Engineer: The target is an HTH domain-containing protein from a Planctomycetaceae bacterium.

Target sequence: MRYEQSLAIAKRHSRLVALIRSGKYSSPSLAEALEVSEQTIYRDIEFLKAQGLRIGSVRRAKGWAYQLLNESSRVLSQKRSSPQ

Starting nanobody, numbered sequentially: DVQLVESGGGLVNPGGSLRLSCAASGRPISTLSMGWFRQAPGKEREFVVAISYNGDTYDAVSLEGRFTISRDNAKNTVYLQINSLRPEDTAVYYCASLVILPLPDGGLLLYYNYWGQGTLVTVSS

Structure prediction before any mutation:
């Protein structure tokens, strides 16, 4: 198992979602900001959609951008092992 | 589309325990992250516990571990076990499907997808 790979992907997903929430990014600009290929962006978006993110598109003066449609909250939590 | 139906609420005595159920349809819960939330009268809805699709669980820090989430994939049902019930636990309890993004500082960013209708828990005094 590649623990560092899993953490890197989780960090990329968190950054990707933050950028999509801003409403200013398309696939090329996300790829540039995150220093990955556009194909990686497409795969990440499909994975996040499968998890339940509702990602739409909005037309802006400078072209299309992704838009995040879910309501969200930030919460304080602690991770626990599963009960027996 | 996913539909969520909570059940198991009712009137309970302080110090008691209660298990709530959230029956899901439309998708296998093994592919979803799910959470429990509650809303007491006059207060904002608050996070209680969550389970990610990969099985990791997360508790609200303020609730002292009295709330445990679990799931039964065969029944497509998520559970909330509430122990050591107190009058301040009186609330409508909701289940929801989520996307859970853990943050580097230990917090969570939760994105809400589908909500249940809620089930009322009343703890007598």
């Amino acid at each position: 198992m590649r623990y560092e790979q899993s953490l890197a992907i989780a960090k990329r997903h968190s950054r990707l979602v933050a950028l999509i929430r801003s409403g200013k990014y398309s696939s090329p600009s996300l790829a540039e900001a995150l220093e990955v290929s556009e194909q990686t962006i497409y795969r990440d978006i499909e994975f996040l959609k499968a998890q339940g993110l509702r990602i739409g598109s909005v037309r802006r003066a400078k072209g299309w951008a992704y838009q995040l449609l879910n309501e969200s909250s930030r919460v304080l939590s602690q991770k626990r092992s599963s009960p027996q | 589309d996913v539909q969520l139906v909570e059940s198991g609420g009712g009137l309970v005595n302080p110090g008691g325990s209660l298990r709530l159920s959230c029956a899901a349809s439309g998708r296998p819960i093994s592919t979803l992250s799910m959470g429990w939330f509650r809303q007491a009268p006059g207060k904002e809805r608050e996070f209680v516990v969550a389970i990610s699709y990969n099985g990791d669980t997360y508790d609200a820090v303020s609730l002292e571990g009295r709330f445990t989430i679990s799931r039964d994939n065969a029944k497509n049902t998520v559970y909330l076990q509430i122990n050591s019930l107190r009058p301040e636990d009186t609330a409508v309890y909701y289940c929801a499907s989520l996307v859970i993004l853990p943050l580097p500082d230990g917090g969570l960013l939760l994105y809400y997808n589908y909500w249940g209708q809620g089930t009322l828990v009343t703890v007598s005094s």

Analyst: All structures and binding effects here are computed, not measured.

Engineer: The first candidate combines Leu98Lys and Tyr114Arg in CDR3. The original residues only graze the target's Gln51 and Arg54, respectively.

Analyst: Predicted affinity decreases sharply, and the model cannot place the nanobody reliably. Added positive charge near the target's Arg54 may be unfavorable, but neither edit is tested alone.

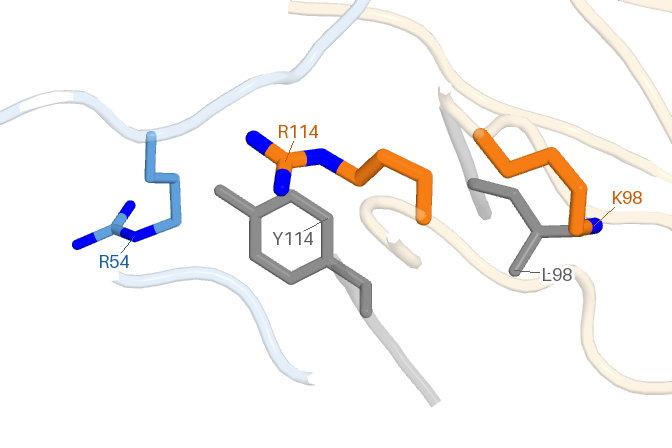
Leu98Lys and Tyr114Arg with the target's Arg54, showing old side chains in gray, new ones in orange and target residues in blue. Here and below, any dashes link polar atoms that lie close in one sampled model; some don't hold up in repeat predictions, and the text doesn't count them.

Engineer: What about Leu109Glu in CDR3? The leucine rests against the target's Arg74.

Analyst: That is a predicted gain, and it becomes the reference. Glu109 forms salt bridges with the target's Arg21 and Arg74, while the binder's Asp105 gives up its bridge to Arg74. An acid probably suits this basic patch better than leucine.

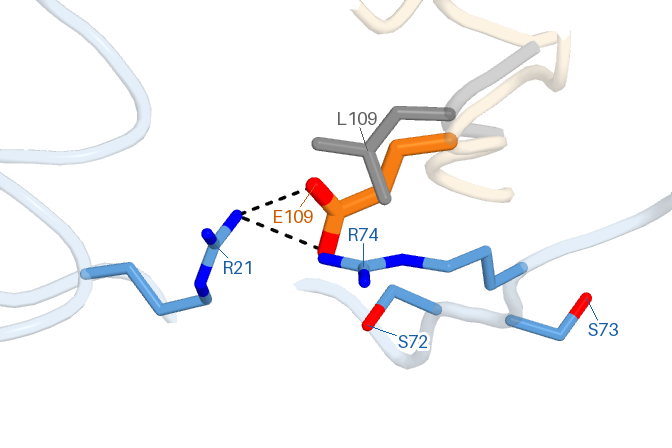
Leu109Glu with the target's Arg21, Ser72, Ser73 and Arg74.

Engineer: Next come Leu101Ile and Gly107Leu, both in CDR3. Leu101 contacts the target's Val17, and Gly107 skims its Val75 and Ser77.

Analyst: The pair is superior by the score, so both edits enter the reference. Ile101 lies against the target helix at Ala10, His13 and Ser14, and Leu107 meets the target's Arg74. The binder's Gly106 also gains a backbone hydrogen bond with the target's Ser77. The loop seems to fit more closely, though the credit cannot be divided.

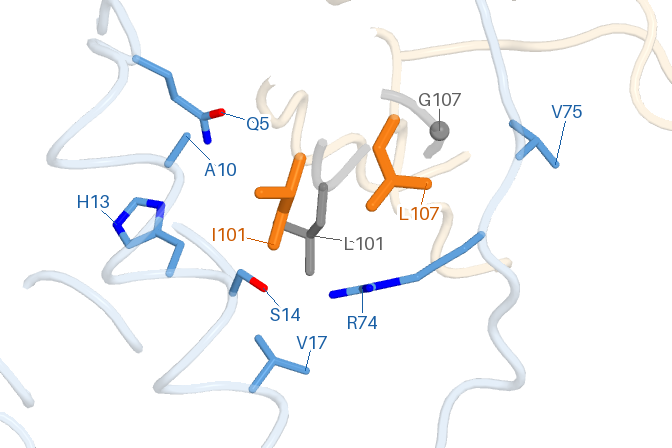
Leu101Ile and Gly107Leu with target residues including Ala10, His13, Ser14, Val17 and Arg74.

Engineer: How about Tyr58Thr in CDR2 with Asp105Phe in CDR3? Tyr58 leans on the target's Lys79, while Asp105 now only brushes its Leu76.

Analyst: Together they are expected to reduce affinity. Thr58 hardly reaches the target's Ser77 to Arg80 stretch, and Phe105 still only brushes Leu76. Losing the ring against Lys79 may matter, as may a lost hydrogen bond from the binder's Gly106 to Ser77.

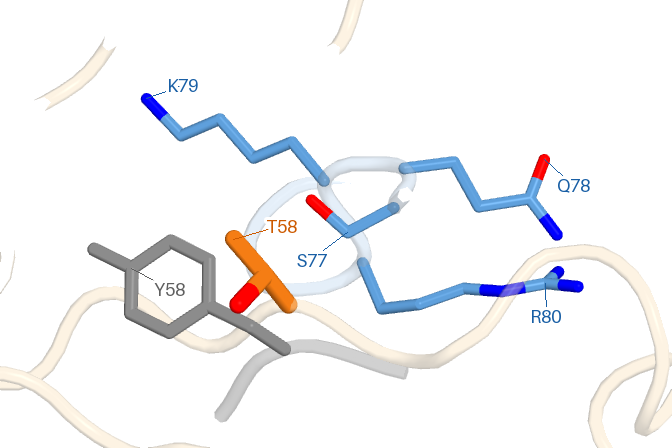
Tyr58Thr with the target's Ser77, Gln78, Lys79 and Arg80.

Engineer: And Tyr58Ile with Pro102Gly? Tyr58 has that Lys79 contact, and Pro102 in CDR3 just grazes the target's Ala10.

Analyst: This candidate is inferior by the score. Gly102 makes a backbone hydrogen bond to the target's Ser14, but Ile58 loses Lys79 and the binder's Leu108 stops packing against the target's Val75. Both Tyr58 replacements suggest the ring is useful, although each comes with another edit, and glycine could loosen the loop.

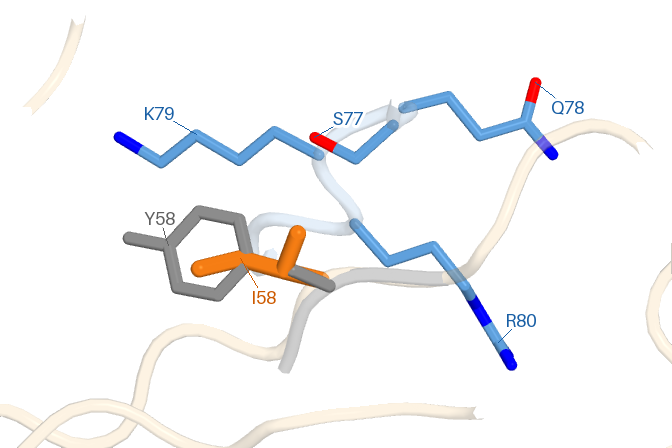
Tyr58Ile with the target's Ser77, Gln78, Lys79 and Arg80.

Engineer: Consider Asp56Thr in CDR2. The aspartate packs and forms a salt bridge with the target's Lys79, and hydrogen-bonds to its Ser82.

Analyst: Predicted affinity decreases. Thr56 still touches Lys79, but the salt bridge and the Ser82 bonds disappear, which suggests the carboxylate is what counts here.

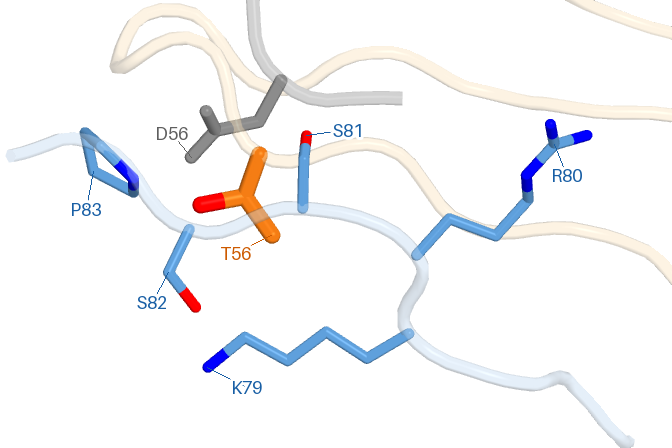
Asp56Thr with the target's Lys79 through Pro83.

Engineer: Next door is Thr57Asp. The threonine shares a backbone hydrogen bond with the target's Arg80.

Analyst: The result is a predicted loss. Asp57 keeps that bond and packs against Arg80, yet forms no salt bridge. The contacts leave the loss unexplained.

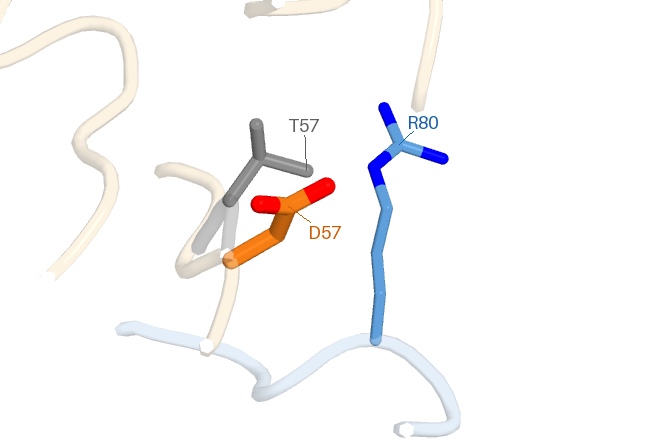
Thr57Asp with the target's Arg80.

Engineer: What do Val99Leu and Tyr111Gln do in CDR3? Val99 covers the target's Gln51, Gly52 and Leu53. Tyr111 nestles among its Val17, Leu53, Leu68, Asn70 and Ser72.

Analyst: They are expected to reduce affinity greatly. Leu99 retains only Leu53, and Gln111 only Asn70. Uncovering that largely hydrophobic patch is a likely cause, though either edit could contribute.

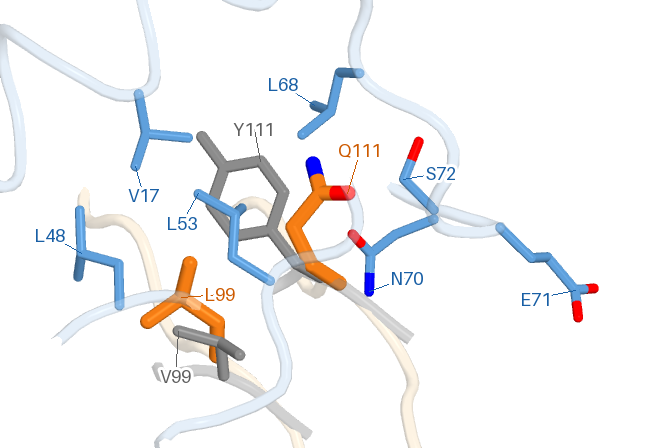
Tyr111Gln and Val99Leu with target residues including Val17, Leu53, Leu68 and Asn70.

Engineer: Take Asp56Ala with Glu109Leu. Asp56 engages the target's Lys79 and Ser82. Glu109 now bridges to its Arg74 and hydrogen-bonds to its Ser14.

Analyst: By the score, that is inferior to the reference. Ala56 touches only the target's Pro83, and Leu109 makes just glancing contacts. The binder's Arg45 gains a salt bridge with the target's Glu71, but apparently too little to replace both acids.

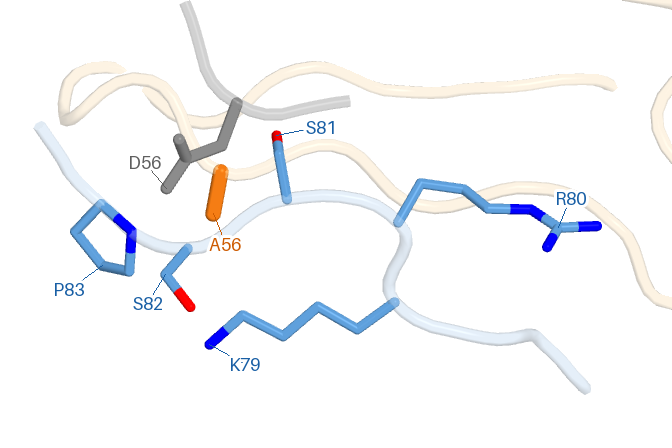
Asp56Ala with the target's Lys79 through Pro83.

Engineer: What about Leu108Glu in CDR3? The leucine pairs its backbone with the target's Val75 and packs against Val75 and Ser77.

Analyst: Predicted affinity is essentially unchanged, and the reference keeps leucine. Glu108 preserves both interactions with Val75 and hydrogen-bonds to Ser77, while the binder's Gly106 loses a bond to that serine. The backbone pairing may matter more than the side chain.

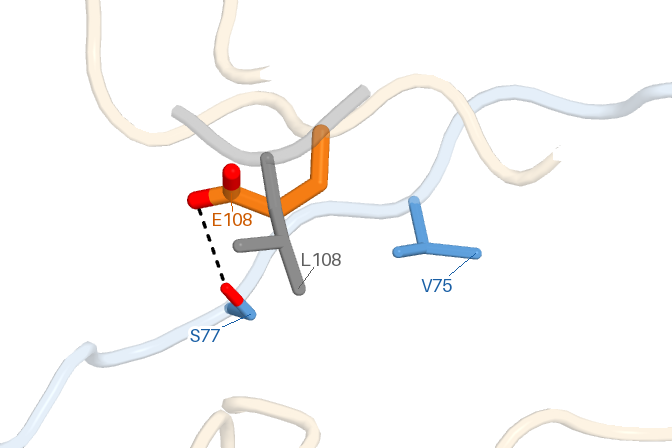
Leu108Glu with the target's Val75 and Ser77.

Engineer: Now Tyr111Ser alone, replacing the ring that sits by the target's Val17, Leu53 and Leu68.

Analyst: That brings a large predicted loss. Ser111 touches the target's Asn70 and hydrogen-bonds to its Ser72, but reaches none of the hydrophobic residues. A small polar group probably leaves the patch unfilled.

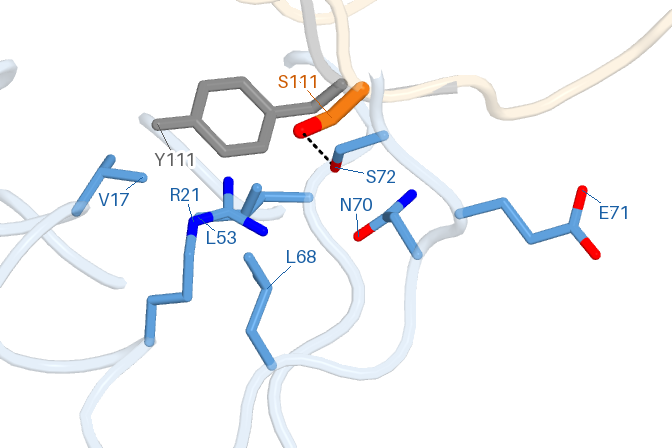
Tyr111Ser with target residues including Val17, Leu53, Leu68, Asn70 and Ser72.

Engineer: How does Leu107Phe fare? The leucine lies against the target's Arg74.

Analyst: It is about level by the score, so leucine stays. Phe107 extends over the target's Arg74, Val75 and Leu76, while the binder's Glu109 loses its packing against Arg74. The changes may offset each other.

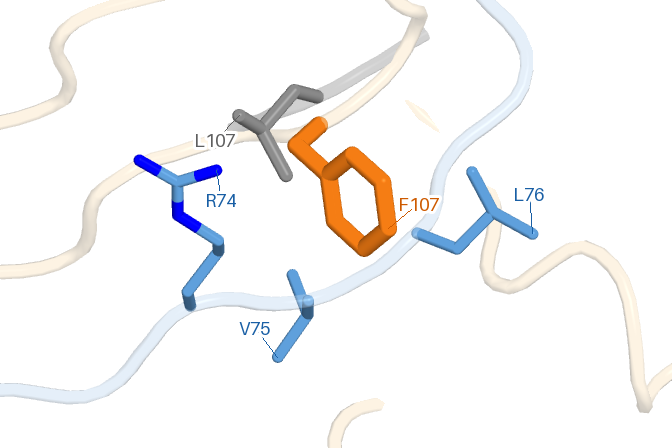
Leu107Phe with the target's Arg74, Val75 and Leu76.

Engineer: Then there is Ser52Leu in CDR2, where the serine has no lasting contact with the target.

Analyst: Predicted affinity increases, and this becomes the reference. Leu52 makes no lasting contact either, but the binder's Tyr58 now packs against the target's Ser77, and its Tyr114 against the target's Arg54. Leucine may help position the loops, though the contacts do not show how.

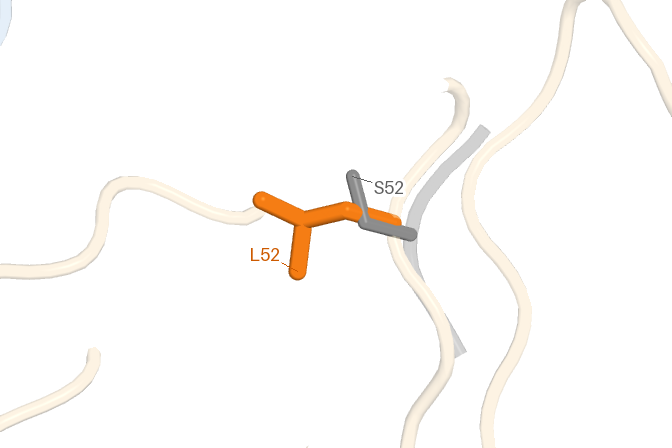
Ser52Leu, with no target residue near enough to draw.

Engineer: What happens with Ile101Ser? The isoleucine sits on the target's Ala10, His13 and Ser14.

Analyst: The candidate is far inferior by the score. Ser101 only skims the target's Ser14 and Val17, and the binder's Leu103 loses the target's Ala10, Lys11 and Ser14. A sizeable hydrophobic side chain seems to hold this part of CDR3 against the helix.

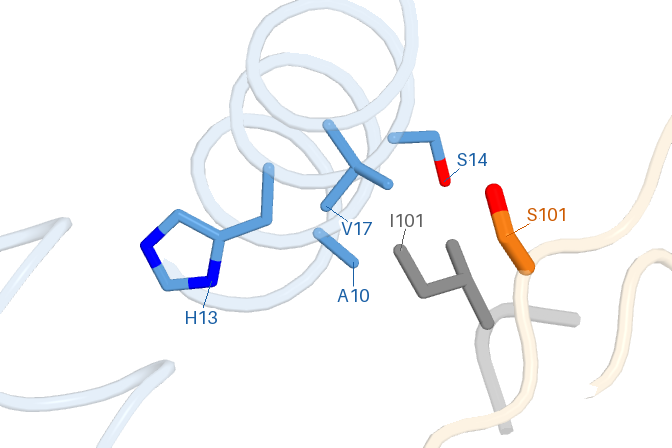
Ile101Ser with the target's Ala10, His13, Ser14 and Val17.

Engineer: And Tyr111Trp, at the patch where tyrosine meets the target's Val17, Leu53, Leu68, Asn70 and Ser72?

Analyst: Predicted affinity decreases steeply. Trp111 keeps all those contacts and adds the target's Arg21, so its own contacts do not explain the drop. The binder's Ile101 shifts off the target's Ala10 and His13 onto Val17, so the larger ring may disturb the loop's fit.

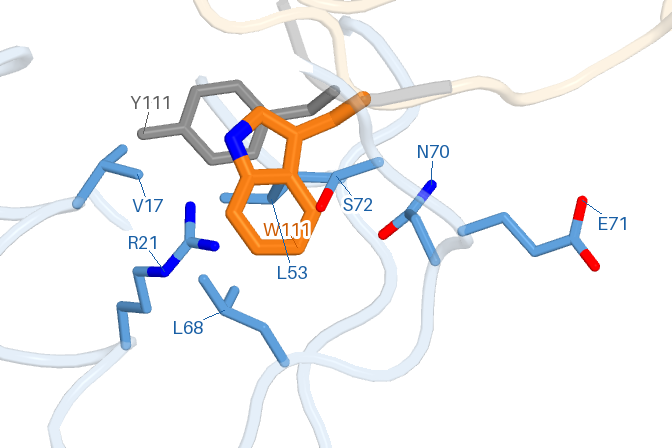
Tyr111Trp with target residues including Val17, Arg21, Leu53 and Leu68.

Engineer: What of Tyr112Leu in CDR3? The tyrosine lies along the target's Glu71, Ser72 and Ser73, with backbone hydrogen bonds to Asn70 and Glu71 and another bond to Ser73.

Analyst: It is expected to reduce affinity substantially. Leu112 holds no stable contact, even through its backbone. The tyrosine side chain probably anchors this segment so that those backbone bonds can form.

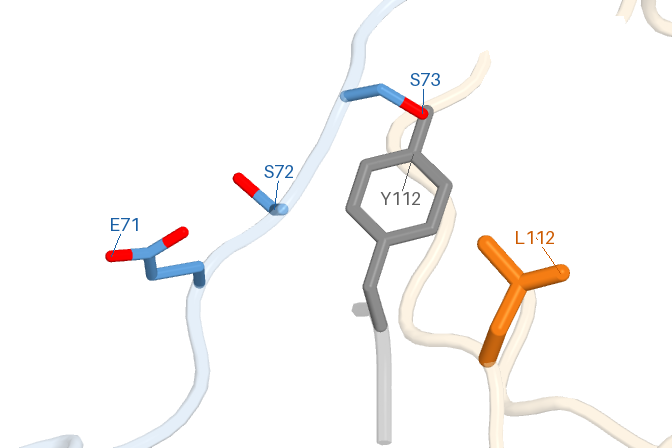
Tyr112Leu with the target's Glu71, Ser72 and Ser73.

Engineer: Consider Glu109Trp. The glutamate has its salt bridge to the target's Arg74 and its hydrogen bond to the target's Ser14.

Analyst: A predicted loss follows. Trp109 packs against the target's Arg21 and Arg74, but both polar interactions are gone. As with leucine here, packing appears to be a poor substitute for negative charge.

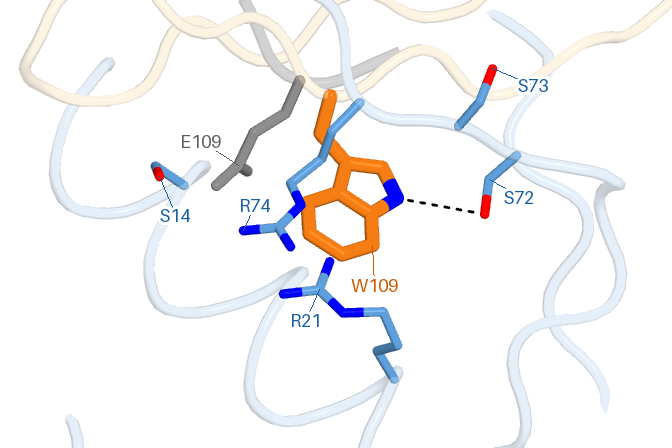
Glu109Trp with target residues including Ser14, Arg21 and Arg74.

Engineer: What about Tyr111Gly, which removes the side chain from the target's Val17, Leu53 and Leu68 patch?

Analyst: The predicted loss is large, and no reliable bound arrangement emerges. With glutamine, serine and tryptophan also faring poorly, this site seems to need tyrosine's particular size and shape.

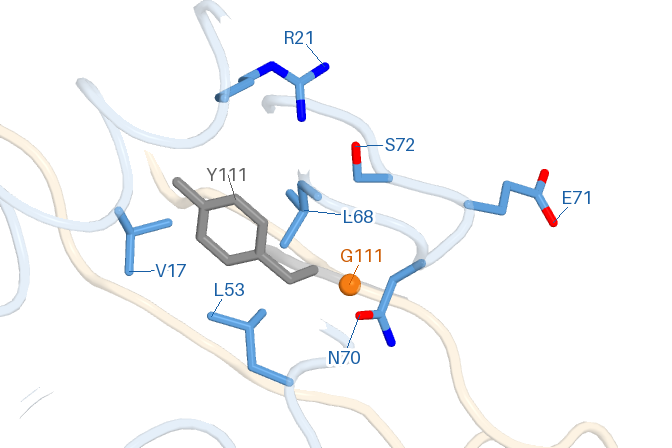
Tyr111Gly with target residues including Val17, Leu53, Leu68 and Asn70.

Engineer: Which design comes out best overall?

Analyst: The one carrying Ser52Leu, Leu101Ile, Gly107Leu and Leu109Glu. It is far superior to the start by the score, and its interface is modelled with confidence.

Final sequence: DVQLVESGGGLVNPGGSLRLSCAASGRPISTLSMGWFRQAPGKEREFVVAILYNGDTYDAVSLEGRFTISRDNAKNTVYLQINSLRPEDTAVYYCASLVIIPLPDGLLELYYNYWGQGTLVTVSS

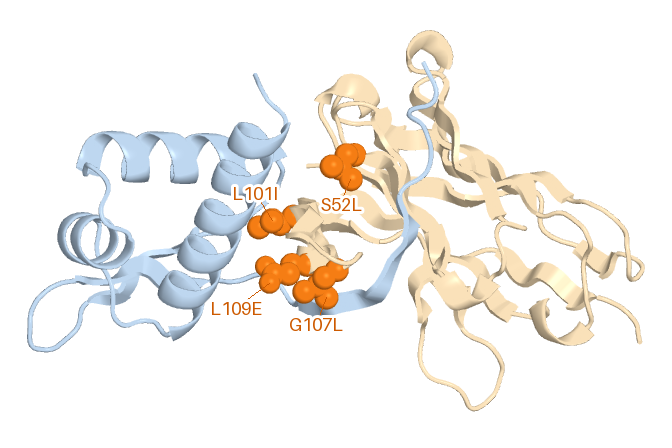
The whole final complex, with the target in pale blue, the binder in pale orange and side chains that differ from the start as orange spheres.

Engineer: So what does this target want from a binder?

Analyst: The predictions favor a CDR3 that grips the target's helix around Ala10 to Val17 while pairing backbones along its Glu71 to Ser77 stretch. On the binder, that means Tyr111 on the hydrophobic patch, Tyr112 along the target's Glu71 to Ser73, and a hydrophobic residue such as Ile101 against the helix. They also favor acids at binder positions 109 and 56, facing the target's Arg74 and Lys79. Leu52 appears to help indirectly, and Tyr58 is probably worth keeping. Positions 107 and 108 tolerate the phenylalanine and glutamate tried there.

The predictions argue against replacing Tyr111 or Tyr112, shrinking Ile101 to serine, neutralizing either acid, or combining basic residues at 98 and 114. Extra bulk or charge needs to fit its site: Trp111 and Asp57 both add contact, yet predicted affinity decreases.